# Varying an antibody Fv against a DUF493 protein

The target is a DUF493 domain-containing protein from Bacteroidota. Its binding site combines a helix near the N terminus, the end of a later helix and the C-terminal stretch, with neighbouring strands and loops along the edge.

Target sequence: MDLDKEKEFYDTLKERLEKTSTFPTTYLYKFIVPTEGTGVKEIESAFDDTNAIVINKLSKNGKFTSVSISLPLDSADAIIAYYKKVATVEGLISL

Starting Fv: VH: QVQLVQSGAEVKKPGASVKVSCKASGYIFTDFPIHWVRQAPGQGLEWMGYINIKKRTTKYNEKFRGKATMTSDTSASTAYMELSSLRSDDTAVYYCARNAIFTLSLGYWGQGTTVTVSS VL: DIVMTQSPSTLSASVGDRVTITCKASQDVDFKLAWYQQKPGKAPKLLISDATNLDSGVPSRFSGSGSGTEFTLTISSLQPDDFATYFCQQAYDTPWTFGQGTKLEIK

Co-folded model of the target and the binder:
């Protein structure tokens, strides 16, 4: 009887994207990771096969780095595929 | 479905040690760290630390450094926390937890393991 | 350590009431604030992550707001299932400290 919260998260996101967007669309990912470690590099590598625009910005105290990635995508499923690709990056927060 | 199932209640005497287990299922065990949180009777919650399963590294709340030892067994999809040199004020419920995706917030919790230390 | 202070410590309310619980951080924690619900004998349950994000399966009557040092959890119309203890937690800097808790009781 337990709810699969991760499946529900992606299903809800897909429904929202399909209701609010017309595809293809330019989608903006905003991720935050600890500055120390490999998180920024892992996120950037997930988009290496694209022409995405990537912008990094340090937090005020330098402990976190925001990574913004902008690219055109053809569907909600394509957007979600990149979310899944980075989901296991240590300390990752998605805005 | 992500589940964390903990070992059963323990009654110990001062000076002994206890090892609590946390068996994970419903996801790839090495993909997320396991956190430990304690709750003394009638009290609030205290974050004790986490173990990064993939990297086999730990981060401890300094309050528990030397008291708690966090380990894992990837072949059993199980995390462990050992408490040494038990005192009566170590009596508490101990939870394991995993963060929800895309946040540091703890989205999945074990049922808790009650450890009672009495003479 | 970052000290998280909740107010009130105990709140009495009736079904249907709008209730607000506040959490104050001793220093800026940005948006890295979670809210949990805990019932007696049960593990905490995540309600809100990152100050405002409703966790999957949590009823929409729960909402979170705030950033920096002051945060609120709001229940828009209290239901019988909502009588519990609520905790905030910051994840800005280790140790990731919890507030002392707010017990929400039936009036």
């Amino acid at each position: 009887m337990d709810l699969d919260k991760e499946k529900e998260f992606y299903d809800t996101l897909k429904e929202r994207l399909e209701k609010t967007s017309t595809f293809p669309t330019t989608y903006l990912y905003k991720f935050i990771v600890p500055t120390e470690g490999t998180g920024v590099k892992e996120i950037e590598s997930a988009f290496d096969d694209t022409n995405a625009i990537v912008i990094n910005k340090l937090s005020k105290n330098g402990k976190f780095t925001s990574v913004s990635i902008s690219l055109p995508l053809d569907s909600a499923d394509a957007i979600i595929a990149y979310y899944k690709k980075v989901a296991t990056v240590e300390g990752l927060i998605s805005l | 479905q992500v589940q964390l199932v903990q070992s059963g209640a323990e009654v110990k005497k001062p000076g002994a040690s206890v090892k609590v287990s946390c068996k994970a299922s419903g996801y790839i065990f090495t993909d997320f760290p396991i956190h430990w949180v304690r709750q003394a009777p009638g009290q609030g919650l205290e974050w004790m630390g986490y173990i990064n399963i993939k990297k086999r590294t730990t981060k401890y709340n300094e309050k528990f450094r030397g008291k708690a030892t966090m380990t894992s067994d990837t072949s059993a999809s199980t995390a462990y926390m050992e408490l040494s040199s038990l005192r009566s004020d170590d009596t508490a419920v101990y939870y394991c937890a995993r963060n929800a995706i895309f946040t540091l917030s703890l989205g999945y919790w074990g049922q808790g393991t009650t450890v009672t230390v009495s003479s | 350590d970052i000290v998280m202070t909740q107010s009130p410590s105990t709140l009495s309310a009736s079904v249907g009431d709008r209730v607000t619980i506040t959490c104050k951080a001793s220093q800026d924690v940005d948006f890295k604030l979670a809210w949990y619900q805990q019932k007696p004998g049960k593990a905490p349950k995540l309600l809100i992550s990152d100050a405002t994000n409703l966790d999957s399966g949590v009823p929409s009557r729960f909402s979170g707001s705030g950033s920096g040092t002051e945060f609120t959890l709001t229940i828009s119309s209290l239901q019988p299932d909502d009588f519990a203890t609520y905790f905030c937690q910051q994840a800005y800097d280790t140790p990731w400290t919890f507030g002392q808790g707010t017990k929400l009781e039936i009036k």

Nothing here rests on measurement: structures and outcomes alike are predicted. Binder residues carry H: or L: for the heavy or light chain, and target residues have no prefix. Numbering is sequential along each chain and follows no antibody scheme. Each variant is made from the baseline, the best design so far, and compared with it.

## 1. T to A at position H:103

Relative to the starting design, T to A at H:103 makes the Fv a far poorer predicted binder. H:T103, in CDR-H3, only grazes L92 and I93, yet the variant cannot be placed reliably on the target. Such light contacts do not explain the loss, though the branched threonine may help shape the loop. Threonine stays.

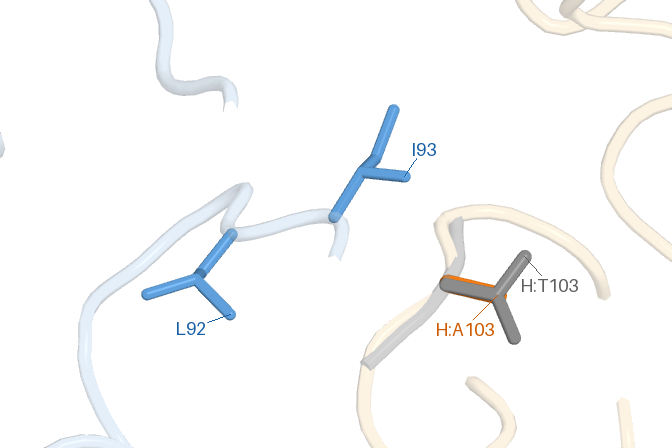
T to A at H:103, overlaid on the baseline pose near L92 and I93, with the old side chain gray, the new one orange and target residues blue. Each close-up shows one of several predicted models, with close polar atoms joined by dashes; some don't hold up in repeat predictions, and the text doesn't count them.

## 2. K to Y at position H:55

Modelling suggests that K to Y at H:55 hinders recognition of the target. The CDR-H2 lysine forms a salt bridge with E90, whereas tyrosine hydrogen-bonds to T38 and E42. Elsewhere, H:Y108 loses its packing against E6. Neutral hydrogen bonds apparently fail to make up for these losses, and lysine is retained.

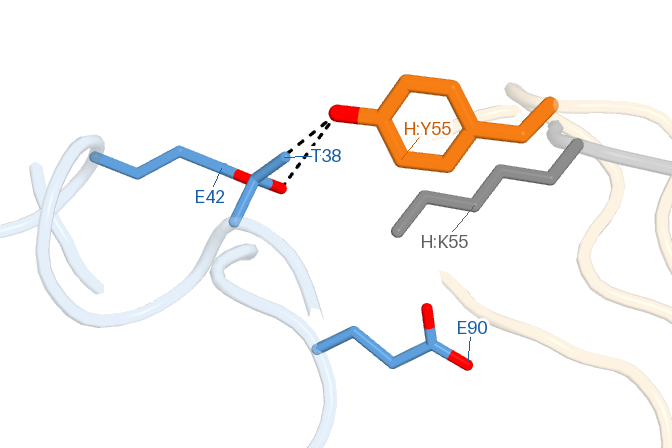
K to Y at H:55, with T38, E42 and E90.

## 3. I to L at position H:101

As a result of I to L at H:101, predicted affinity is gained. Both isomers lie against E6, F9 and Y10 on the N-terminal helix, so the contacts alone do not explain it. Leucine branches farther from the backbone and may settle more comfortably on this surface. This variant becomes the baseline.

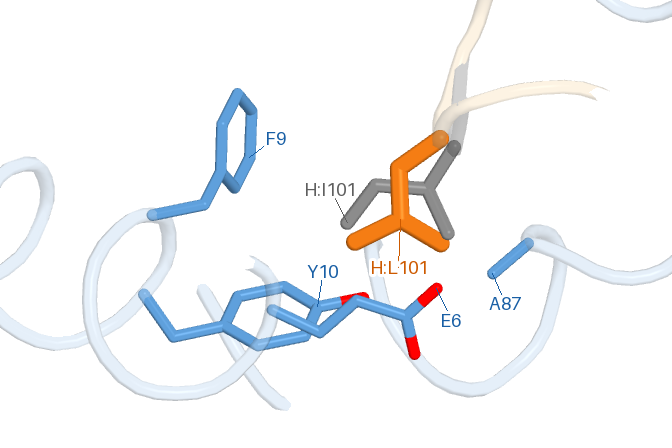
I to L at H:101, with E6, F9, Y10 and A87.

## 4. L to V at position H:101 and L to R at position H:104

The predicted effect of L to V at H:101 with L to R at H:104 is strongly detrimental. In the baseline, H:L101 covers E6, F9 and Y10 while H:L104 rests on G91 and I93; the variant has no dependable binding geometry. Valine may be too short, or arginine too polar for its surroundings, but the pair cannot separate these possibilities. Both leucines stay.

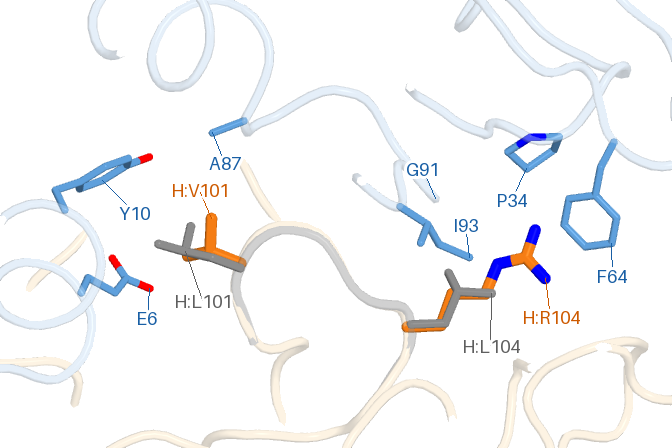
L to V at H:101 and L to R at H:104, overlaid on the baseline pose near E6, Y10, G91 and I93.

## 5. D to F at position L:93

Against the baseline, D to F at L:93 sharply lowers predicted affinity. The CDR-L3 aspartate pairs with K63, and with phenylalanine the placement of the Fv becomes uncertain. The likely problem is that a bulky nonpolar ring cannot supply the countercharge. The mutation is dropped.

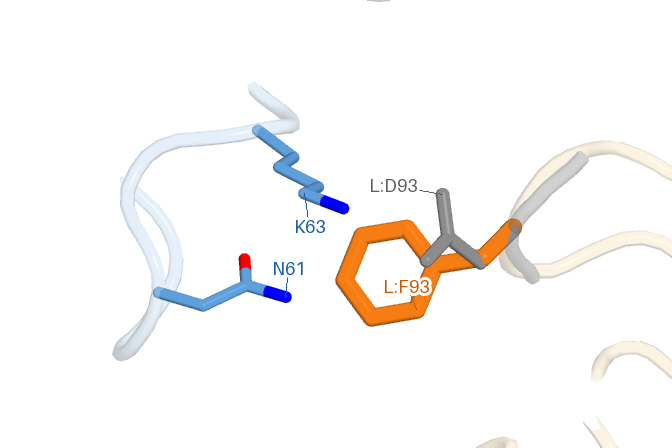
D to F at L:93, overlaid on the baseline pose beside N61 and K63.

## 6. K to H at position H:55 and L to W at position H:104

Take K to H at H:55 together with L to W at H:104. The pair badly hurts predicted binding. In this baseline H:K55 reaches both T38 and E90, and H:L104 sits on G91 and I93, but the variant yields no trustworthy complex. Histidine, shorter and mostly neutral, probably gives up the salt bridge, while tryptophan may crowd the surface. Either could be responsible, and neither is kept.

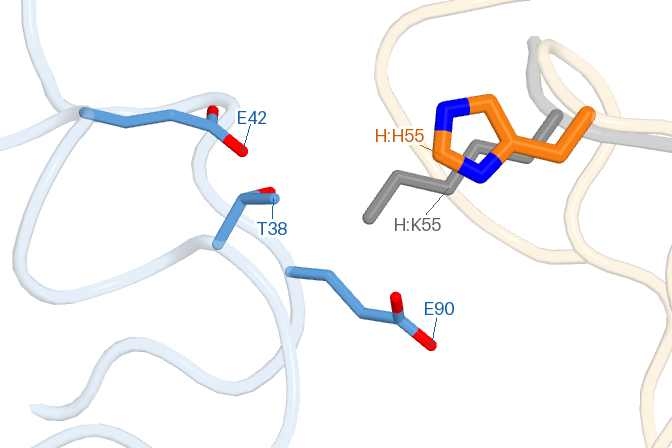
K to H at H:55, overlaid on the baseline pose with T38, E42 and E90.

## 7. Y to R at position H:108

Relative to the baseline, Y to R at H:108 is predicted to make the Fv a much poorer binder. The tyrosine lies along K5 and E6 and hydrogen-bonds to E6. With arginine, no convincing binding mode emerges. Arginine could in principle pair with E6, but losing the ring and bringing positive charge near K5 may outweigh that. Tyrosine remains.

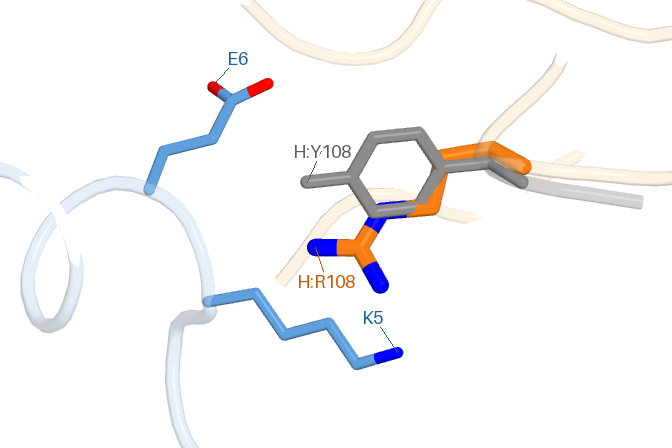
Y to R at H:108, with K5 and E6.

## 8. F to M at position H:102 and S to E at position L:56

Modelling suggests that F to M at H:102 with S to E at L:56 severely hinders recognition. H:F102 normally nestles among F9, Y10, Y83, A87, L92 and S94, and L:S56 touches K5. The variant's orientation is too uncertain for its contacts to be read. Removing the ring is a plausible cause, but the glutamate may contribute too. The baseline stands.

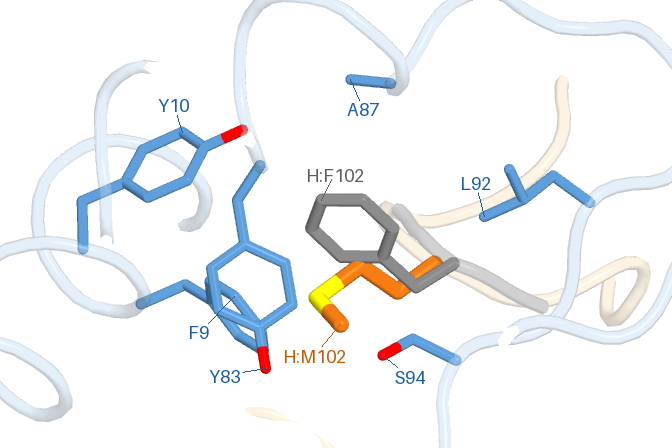
F to M at H:102, overlaid on the baseline pose among F9, Y10, Y83, A87, L92 and S94.

## 9. F to W at position H:32 and Y to T at position L:92

As a result of F to W at H:32 and Y to T at L:92, the Fv gains predicted affinity. In CDR-H1, tryptophan leans on T88 just as phenylalanine does. In CDR-L3, threonine gives up the tyrosine's hydrogen bond to N61 and most of its contact with F64. The larger indole may cover T88 better, although this variant alone cannot assign the credit. Both mutations enter the baseline.

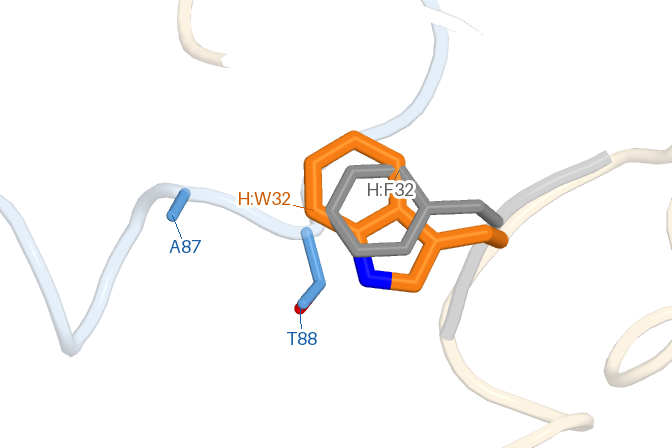
F to W at H:32, with A87 and T88.

## 10. F to M at position H:102

The effect of F to M at H:102 on its own is predicted to be detrimental. Methionine keeps the main-chain hydrogen bond with S94 and still meets F9, Y83 and A87, but no longer packs against Y10 or L92. H:Q1 also loses its contact with D2. The pocket seems to favor a broad ring over a thin, flexible chain, and phenylalanine stays. The heavier loss in variant 8 suggests an added cost from L:E56, though the baselines differ.

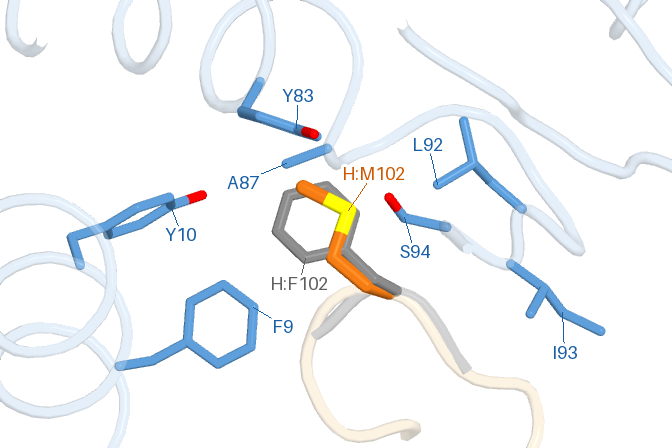
F to M at H:102, with F9, Y10, Y83, A87, L92, I93 and S94.

## 11. K to I at position L:32

Compared with the baseline, K to I at L:32 raises predicted affinity. This CDR-L1 position presses against F64 and I93 with either residue. Both partners are hydrophobic, so isoleucine probably provides the packing without the cost of partly burying a charge. The mutation is carried forward.

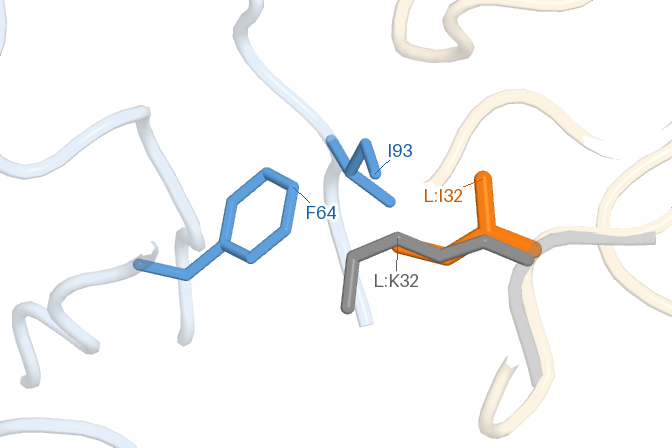
K to I at L:32, with F64 and I93.

## 12. T to Y at position L:92

Now consider T to Y at L:92, which restores the starting residue. It leaves predicted binding about the same. Where threonine only brushes F64, tyrosine packs against K63 and F64 and hydrogen-bonds to N61, so extra contacts need not bring a benefit. This points to H:W32 as the likelier source of the gain in variant 9, with the caveat that L:32 has changed since. The baseline keeps threonine.

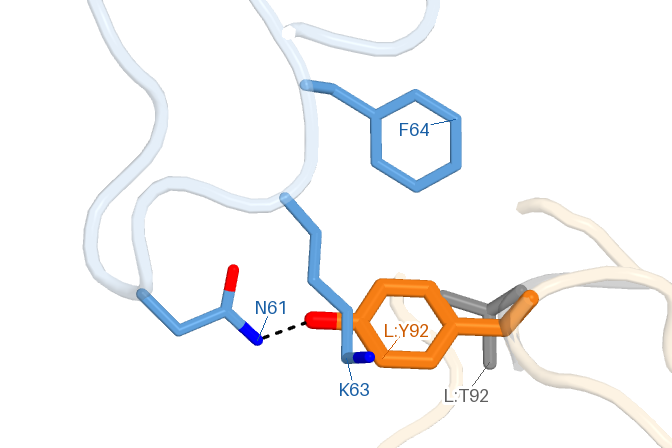
T to Y at L:92, with N61, K63 and F64.

## 13. D to E at position L:93

Relative to the baseline, D to E at L:93 gives a roughly equivalent predicted binder. Either acid forms the salt bridge with K63. Taken with the phenylalanine in variant 5, this suggests that charge matters more here than exact reach. Aspartate is retained.

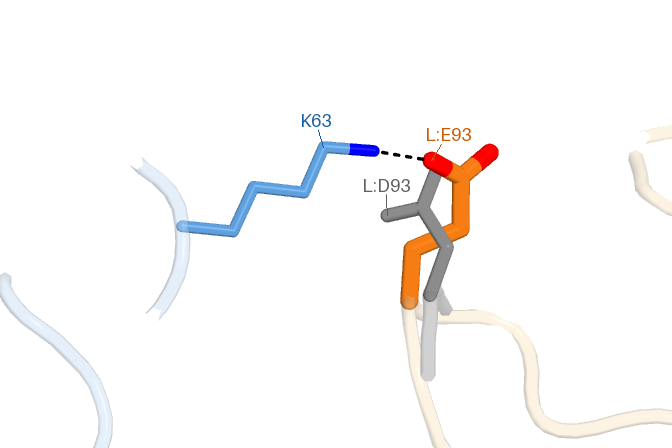
D to E at L:93, with K63.

## 14. L to F at position H:101 and D to P at position L:50

Modelling suggests that L to F at H:101 with D to P at L:50 greatly hinders recognition. Phenylalanine still meets E6, F9 and Y10, and L:50 stays at the fringe of I93. The losses lie elsewhere: the H:R98 salt bridge to E6, the H:F102 contact with Y10 and the H:G107 backbone hydrogen bond to K5. A new backbone hydrogen bond links L:D28 and N61 but evidently does not compensate.

The larger ring may push CDR-H3 off the helix, or proline may distort CDR-L2 and its neighbours. Neither mutation is kept.

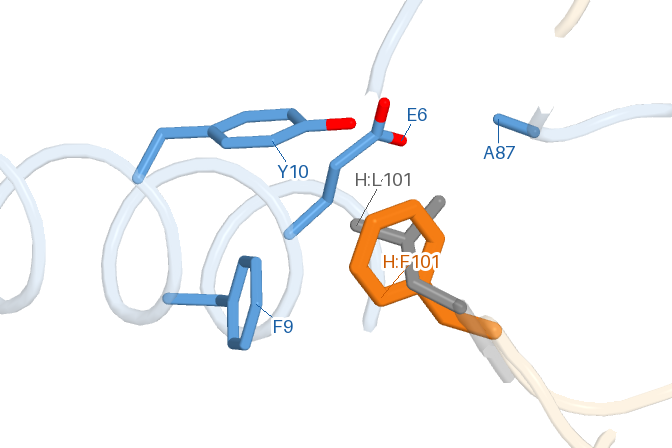
L to F at H:101, with E6, F9, Y10 and A87.

## 15. T to S at position H:103 and I to R at position L:32

As a result of T to S at H:103 and I to R at L:32, a great deal of predicted affinity is lost. Serine gains a main-chain hydrogen bond with L92 and arginine still lies on F64 and I93, but L:F31 loses its packing against L95. Arginine returns a charge to a hydrophobic patch, and serine, like alanine in variant 1, lacks threonine's branch. Either could account for the loss, and the baseline is unchanged.

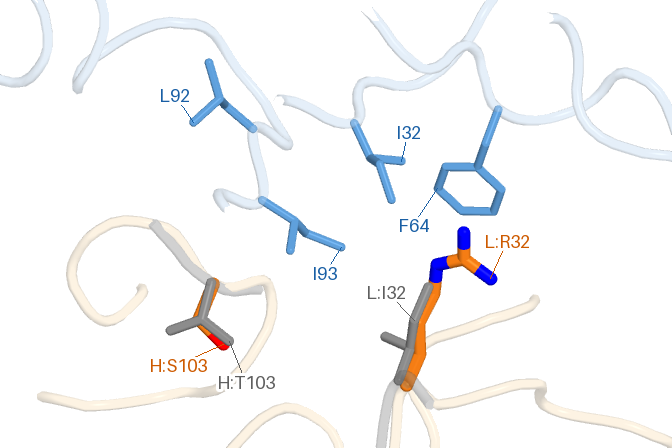
I to R at L:32 and T to S at H:103, with the target's I32, F64, L92 and I93.

## The resulting design

The best design is variant 11, predicted to bind far better than the start through a confidently modelled interface. It carries I to L at H:101, F to W at H:32, K to I at L:32 and Y to T at L:92.

Final Fv: VH: QVQLVQSGAEVKKPGASVKVSCKASGYIFTDWPIHWVRQAPGQGLEWMGYINIKKRTTKYNEKFRGKATMTSDTSASTAYMELSSLRSDDTAVYYCARNALFTLSLGYWGQGTTVTVSS VL: DIVMTQSPSTLSASVGDRVTITCKASQDVDFILAWYQQKPGKAPKLLISDATNLDSGVPSRFSGSGSGTEFTLTISSLQPDDFATYFCQQATDTPWTFGQGTKLEIK

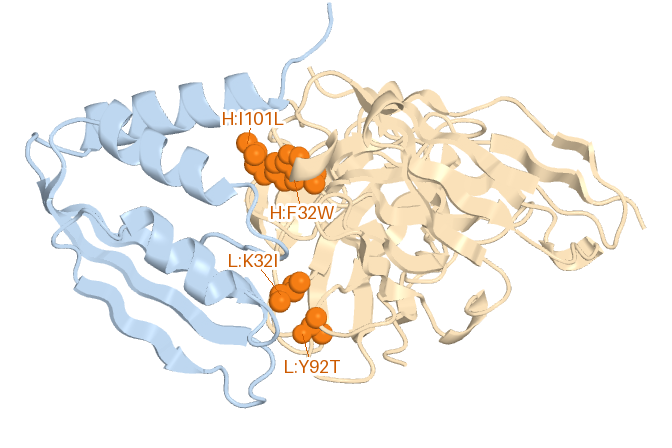
The final complex, with the target pale blue, the binder pale orange and side chains that differ from the start as orange spheres.

## What this target wants from a binder

The predictions favor a closely fitted hydrophobic centre built on CDR-H3. Phenylalanine at H:102 fills the pocket between the helices and the C-terminal stretch while its backbone pairs with S94. Around it, they favor leucine at H:101, threonine at H:103 and tyrosine at H:108. The surface around F64, G91 and I93 suits aliphatic residues, namely isoleucine at L:32 and probably leucine at H:104, which is varied only alongside other mutations. Tryptophan at H:32 over T88 is supported indirectly.

At the rim, the predictions favor complementary charges: lysine at H:55 for E90, and either acid at L:93 for K63. H:R98 and L:D55 pair similarly with E6 and K5, though neither is varied. L:92 accepts threonine or tyrosine.

The predictions argue against trading the rings at H:102 and H:108 for flexible chains, trimming H:103, breaking the salt bridges to E90 and K63, or placing positive charge against F64 and I93. Bulky aromatics at H:101 or H:104 also look risky, although that evidence comes only from paired mutations.